Designing a minibinder against a melibiose operon regulatory protein

The target is the melibiose operon regulatory protein of Stieleria maiorica, possibly just one domain of it. The site is a patch of helices and loops that combines hydrophobic, polar and charged side chains.

Target sequence: MTLNTLITRHRVAETQRLLVTSDEQILNIALESGFDSLSRFNRAFKDVTGTKPRSFRKSCRVPITAP

Starting minibinder, 94 residues: SEEELIELQNKVLDVLLDVIEEFNKGSDYEVDIIAIGKDGRIELRVYPKSEKVKRMSRKEIRKIKSAFRKALKKNGLDPKRYKFTFEQFKYYAQ

Co-folded model of the target and the binder:
């Protein structure tokens, strides 16, 4: 496993955490996680997780049902 | 609200990135989004994939803008709310 691959996987993990814990703009999340290109972020995220960032965020948002 | 604006912007970006991904695979260019403003201004950068590649022509830019607008409309978004600006760069090795 290369250093670049390890860095990319760490960056994707950062973005997953931010996607789950905030409603922040996805472009900003990519930048905060060390990506310099939204297109490369989107591809790297799909390569690591199998899904797009927005789709991942939506899958982590369950409906709140309360009395 | 700010949350609603951010989600709208994220939806717009998601739609445009699908178009960009398909375009980048099938062309001599790498197009990327670098900003989306509250006023609907979307800033894009264009990088040629090799030194021989000429700048995107006005006709080529109009084609990708049309694809953006069609994709926005298909996803329930108003294309007239968005303005696309393209900045073209020289080839960079790596």
């Amino acid at each position: 496993m290369t250093l670049n691959t390890l860095i990319t996987r760490h960056r994707v993990a950062e973005t997953q955490r931010l996607l789950v814990t905030s409603d922040e703009q996805i472009l900003n999340i990519a930048l905060e996680s060390g990506f310099d290109s939204l297109s490369r972020f989107n591809r790297a995220f799909k390569d690591v997780t199998g899904t797009k960032p927005r789709s991942f965020r939506k899958s982590c948002r369950v409906p709140i049902t309360a009395p | 609200s700010e949350e609603e604006l951010i989600e709208l912007q994220n939806k717009v970006l998601d739609v445009l990135l699908d178009v960009i991904e398909e375009f980048n695979k099938g062309s001599d260019y790498e197009v990327d989004i670098i900003a989306i403003g509250k006023d609907g201004r979307i800033e894009l950068r264009v990088y040629p994939k090799s030194e021989k590649v000429k700048r995107m022509s006005r006709k080529e830019i109009r084609k990708i803008k049309s694809a953006f607008r069609k994709a926005l409309k298909k996803n329930g978004l108003d294309p007239k709310r968005y303005k696309f600006t393209f900045e073209q760069f020289k080839y960079y090795a790596q």

The binder's first helix and first strand face the target, from Gln25 and Ile26 across Leu38 to Lys52 and Arg54. Every structure and binding outcome here is a computed prediction, and none comes from an assay. Each step makes substitutions in the parent sequence, the best design up to that point, and is compared with it.

We begin on the binder's first strand, where Ile36 only grazes the target's Gln25 and Leu27. Does I36L compromise predicted binding?

Result: No, it matches the parent sequence, which we keep. Leucine grazes the same residues, so a similar hydrophobic side chain appears to serve equally well.

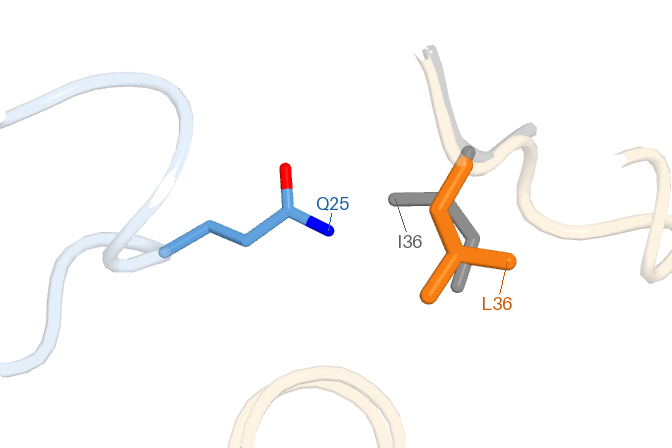
I36L near the target's Gln25, with the old side chain gray, the new one orange and target residues blue. The close-ups each come from a single predicted structure, whose polar contacts are dashed; a bond that most other predictions lack is treated as absent in the text.

In the binder's first helix, Asp14 forms a salt bridge with the target's Lys52 and rests against Arg54. Which direction does predicted binding move with D14Q?

Result: Downward, and the variant has no reliable pose. Glutamine is neutral, so the likely loss is a negative charge beside these basic residues. Asp14 stays.

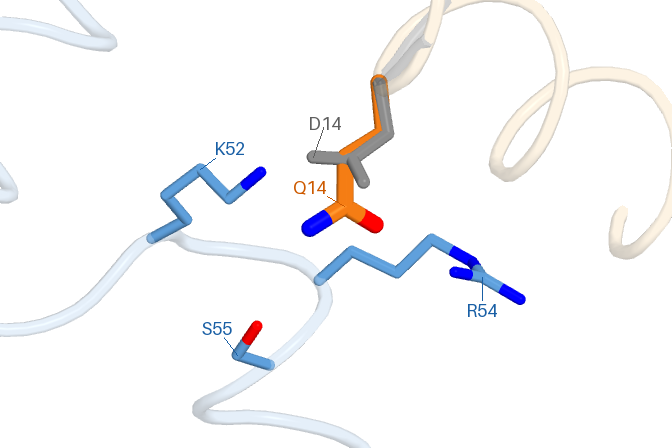
D14Q laid onto the earlier design's pose, with the target's Lys52, Arg54 and Ser55.

The binder's Gln9 hydrogen-bonds to the target's Gln25. On the strand, its Asp32 hydrogen-bonds to the target's Ser37 and Ser39 and to the backbone of Leu38 and Ser39. Can we order Q9A/D32T without worrying about losing binding?

Result: No, binding is predicted to drop, and the placement becomes uncertain. Alanine cannot make glutamine's side-chain hydrogen bond, and threonine lacks the carboxylate. Either could be responsible, and we keep neither.

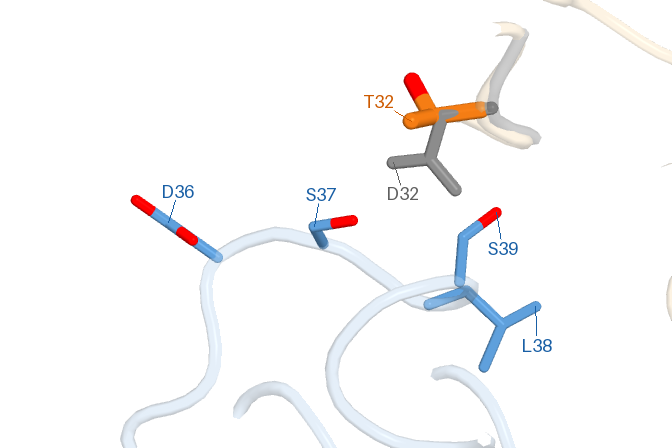
D32T laid onto the earlier design's pose, with the target's Asp36, Ser37, Leu38 and Ser39.

Back on the helix, the binder's Leu13 lies against the target's Leu38, and its Asp18 pairs with Lys52. Does L13N/D18E compromise predicted binding?

Result: Yes, and no dependable pose emerges. Glutamate preserves the charge, so suspicion falls on placing polar asparagine against a leucine, though this pair cannot prove it. The parent sequence stands.

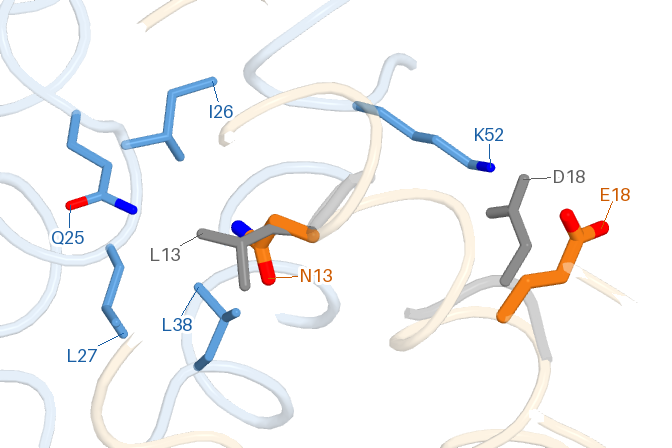
L13N/D18E with the target's Gln25, Ile26, Leu27, Leu38 and Lys52.

The binder's Asn10 nestles against the target's Gln25 and Ile26 and hydrogen-bonds to the Ile26 backbone. Which way does predicted binding go with N10K?

Result: Downward, without a trustworthy pose. Lysine probably cannot reproduce that backbone bond, and it brings positive charge toward the target's Arg54 and Arg57. We discard it.

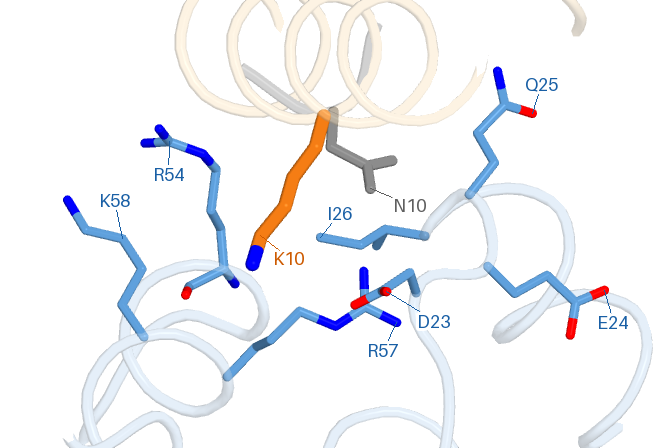
N10K laid onto the earlier design's pose, with target residues including Ile26, Arg54 and Arg57.

The binder's Leu17 leans on the target's Leu38 and Asn42, while its Glu30, on the strand, makes a salt bridge with Arg43. Can we order L17Q/E30R and expect to keep binding?

Result: No, modelled binding falls and the pose is unresolved. A hydrophobic contact turns polar and an attractive charge is reversed, so either substitution is a plausible cause. Both are dropped.

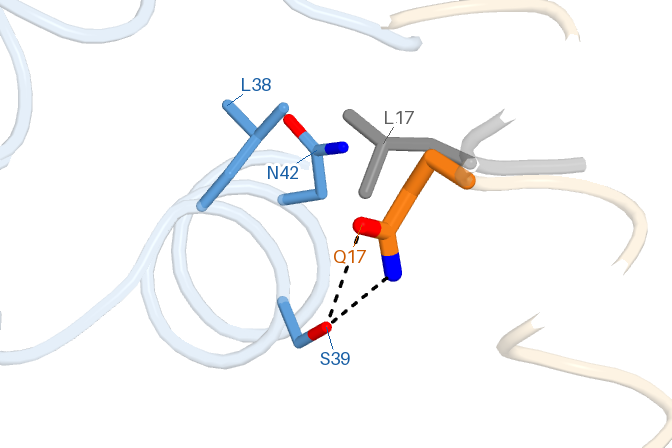
L17Q with the target's Leu38, Ser39 and Asn42.

Consider the binder's Asn10 again, bonded to the target's Ile26 backbone, along with Lys11, which lies against the target's Arg54. Does N10D/K11Y compromise predicted binding?

Result: No, it is a large improvement and becomes the parent sequence. Asp10 retains asparagine's contacts and adds a salt bridge with the target's Arg57. Tyr11 still lies against Arg54, now with an aromatic ring in place of a like charge. Both plausibly suit this basic surface, and we cannot divide the credit.

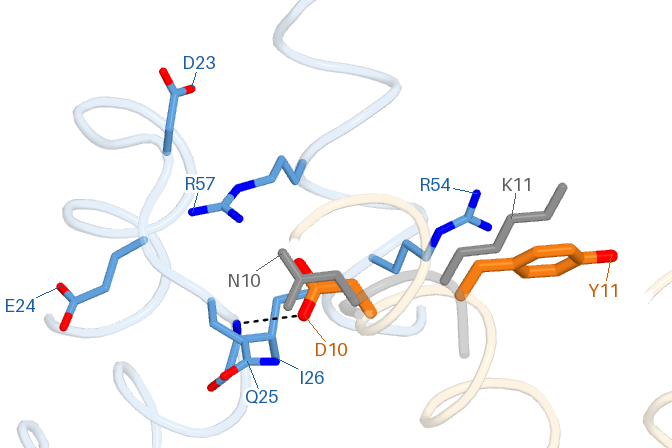
N10D/K11Y with target residues including Gln25, Ile26, Arg54 and Arg57.

The binder's Leu17 now touches the target's Leu38, Ser39 and Asn42. Its Ile42, on the second strand, has no lasting target contact. Which direction does predicted binding move with L17D/I42Y?

Result: Downward, so the parent sequence stays. Asp17 hydrogen-bonds to Ser39 and Asn42 but leaves Leu38, and Tyr42 still makes no lasting contact. The binder's Asp32 loses its bonds to Ser39, and its Glu21 loses a salt bridge with the target's Lys46. The new hydrogen bonds may not repay those losses, although Tyr42 could also disturb the binder's fold.

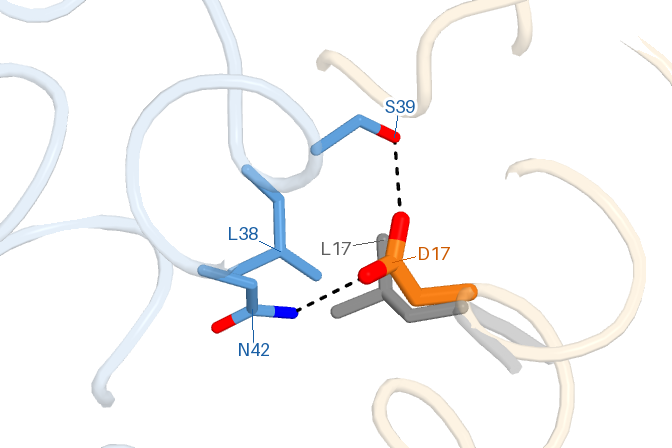
L17D with the target's Leu38, Ser39 and Asn42.

At opposite ends of the helix's contact face, the binder's Glu7 just brushes the target's Arg54 and its Glu21 pairs with Lys46. Can we order E7Q/E21F without fear of losing binding?

Result: No, predicted binding drops sharply, and we reject the pair. Gln7 has no persistent contact, Phe21 settles against the target's Arg43 without a salt bridge, and the binder's Ile33 loses its packing on Leu38. Removing two acids from a basic surface is the likely cost.

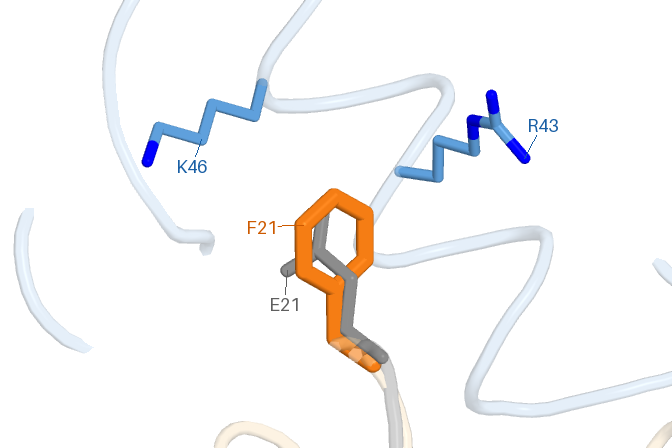
E21F with the target's Arg43 and Lys46.

Take the binder's Glu7 again, just brushing the target's Arg54, together with Gln9, hydrogen-bonded to the target's Gln25. Does E7D/Q9L compromise predicted binding?

Result: No, it improves it, and the pair is carried forward. Asp7 forms salt bridges with the target's Arg54 and Lys58, while Leu9 packs against Gln25. Elsewhere, the binder's Leu13 gains contact with Ile26, Asp32 with Leu38, and Ile36 with Gln25 through a backbone hydrogen bond. Some contacts fade, including Asp14's salt bridge with Lys52. The shorter acid may place its charge better, but leucine could contribute too.

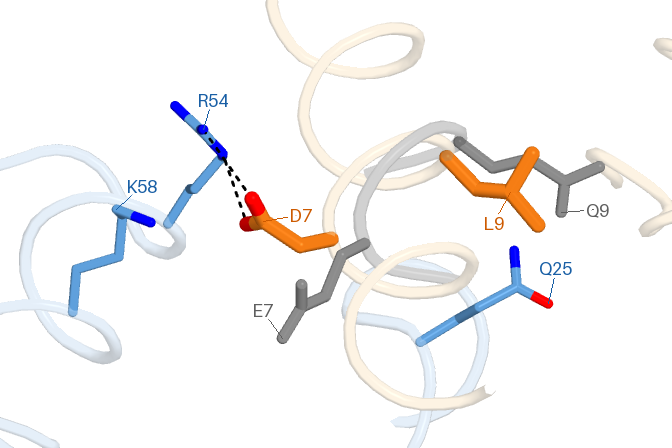
E7D/Q9L with the target's Gln25, Arg54 and Lys58.

The binder's Asp10 holds the target's Ile26 backbone and Arg57, and its Tyr11 rests on Arg54. Which way does predicted binding go with D10Q/Y11Q?

Result: Steeply downward, with no credible pose. The charge and the ring disappear together, which suggests that at least one matters greatly. Asp10 and Tyr11 stay.

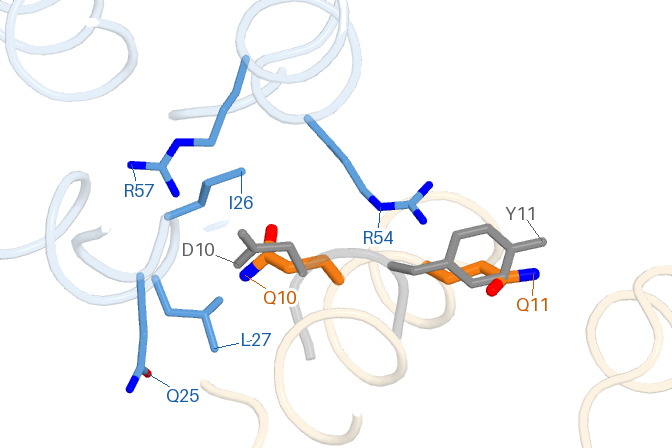
D10Q/Y11Q with the target's Gln25, Ile26, Leu27, Arg54 and Arg57.

The binder's Asp7 bridges to the target's Arg54 and Lys58, while the binder's own Arg58, in its second helix, makes no sustained target contact. Can we order D7E/R58E without worrying about binding?

Result: No, binding is expected to drop, so we keep neither. Glu7 pairs with Arg54 but misses Lys58, and the binder's Glu58 remains out of steady contact. The binder's Asp14 regains its bridge to Lys52, and Val31 its backbone bond to Ser39, without rescuing the design. This fits a preference for aspartate at position 7, though R58E may share the blame.

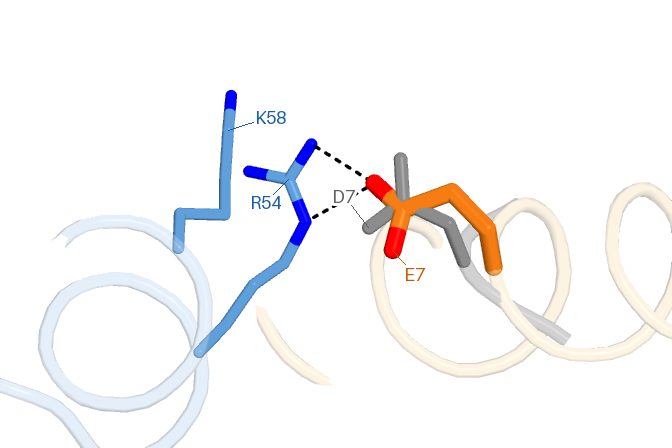
D7E with the target's Arg54 and Lys58.

On the strand, the binder's Ile33 only skims the target's Leu27 and Leu38. Does I33V compromise predicted binding?

Result: No, it comes out about level, and the parent sequence is unchanged. Valine skims the same leucines, so the missing methyl group apparently adds little.

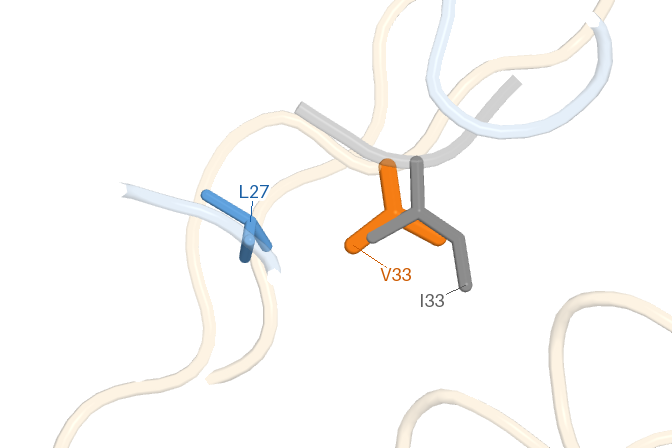
I33V with the target's Leu27.

Next door, the binder's Asp32 sits against the target's Ser37 and Leu38 and hydrogen-bonds to the backbone of Leu38 and Ser39. Which direction does predicted binding move with D32T alone?

Result: Downward, and Asp32 stays. Threonine loses the backbone bonds and makes only glancing contact with Ser37 and Leu38. Those residues sit where a target helix begins, and exposed backbone NH groups at such a spot typically welcome a carboxylate. That may also account for some of the earlier Q9A/D32T loss.

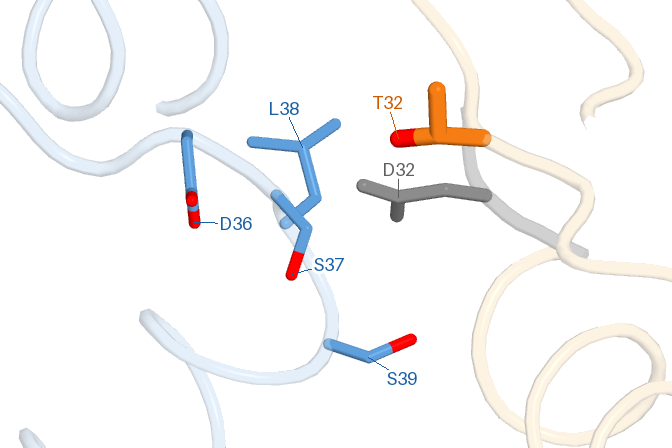
D32T with the target's Asp36, Ser37, Leu38 and Ser39.

The binder's Asp18 pairs with the target's Lys52. Its Ile36 now packs against Leu27 and makes a backbone hydrogen bond to Gln25. Can we order D18Q/I36L without worrying about losing binding?

Result: Yes, predicted binding holds steady, though without a gain we keep the parent sequence. Gln18 gives up the salt bridge, and Leu36 keeps the backbone bond but leaves Leu27. The binder's Ile33 gains packing on Leu38, while Asp32 loses it and Asp14 slips off Arg54. The Asp18 bridge looks dispensable in this setting.

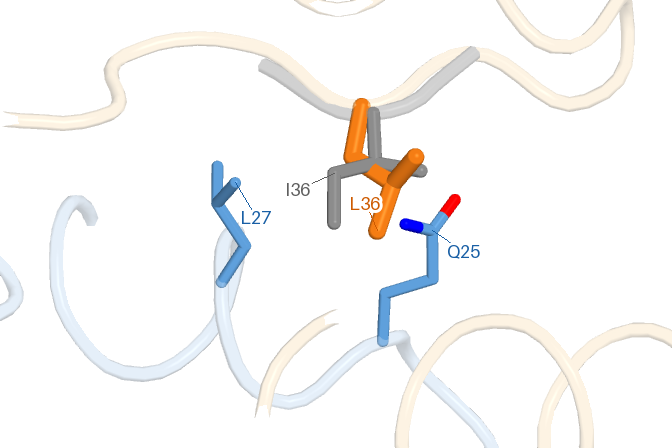
I36L with the target's Gln25 and Leu27.

In the parent sequence, the binder's Asp14 rests against the target's Arg54 and no longer bridges to Lys52. Does D14E compromise predicted binding?

Result: No, it improves it, and we adopt it. Glu14 packs against Lys52 instead, although no salt bridge is seen, so the contacts explain the gain only partly. Since similarly sized glutamine fared worse in the starting design, the likely benefit is longer reach with the negative charge retained.

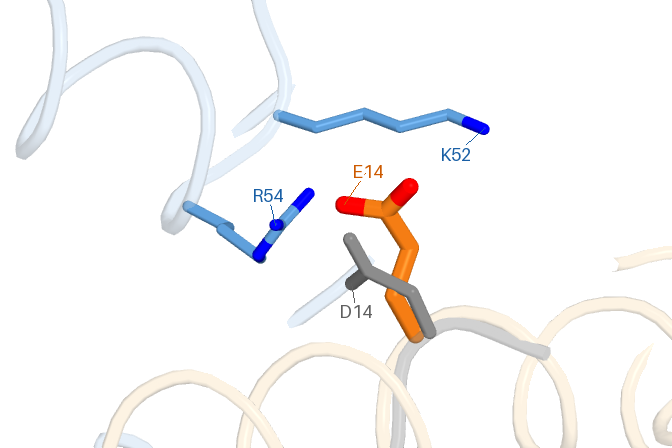
D14E with the target's Lys52 and Arg54.

The best design therefore carries E7D/Q9L/N10D/K11Y/D14E. It is predicted to bind far better than the start, with a confidently modelled interface.

Final sequence: SEEELIDLLDYVLEVLLDVIEEFNKGSDYEVDIIAIGKDGRIELRVYPKSEKVKRMSRKEIRKIKSAFRKALKKNGLDPKRYKFTFEQFKYYAQ

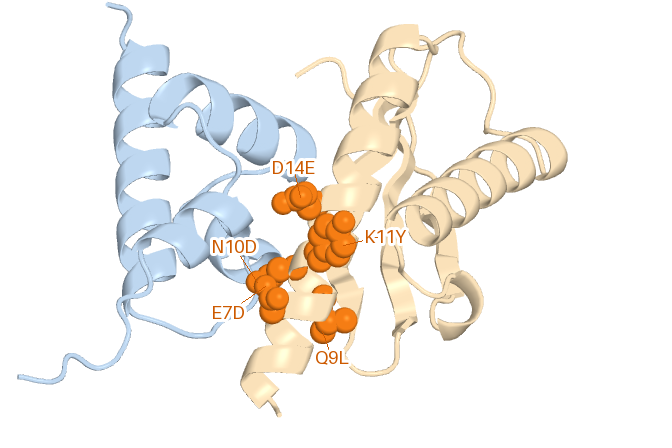
The whole final complex, with the target pale blue, the binder pale orange and side chains that differ from the start as orange spheres.

So what does this target want from a binder? The predictions favor an acidic helix face against its basic residues: Asp7 for the target's Arg54 and Lys58, Asp10 for Arg57 and the Ile26 backbone, and Glu14 beside Lys52. The binder's Glu21, which ends up paired with Arg43, also seems worth keeping. On the strand, the predictions favor Asp32 against the backbone of the target's Leu38 and Ser39.

Among these charges, the favored design places Tyr11 on the target's Arg54, Leu9 on Gln25, and Leu13 and Leu17 around Leu38, although each of these positions was changed only alongside another. Binder positions 33 and 36 tolerate the similar hydrophobic residues tried, and position 18 appears able to do without its charge.

The predictions argue against lysine at binder position 10, glutamine at 14 and threonine at 32. Less directly, they discourage polar residues at 13 and 17 and removing the acids at 7 and 21. They also suggest fitting each acid's length to its position, with aspartate favored at 7 and glutamate at 14.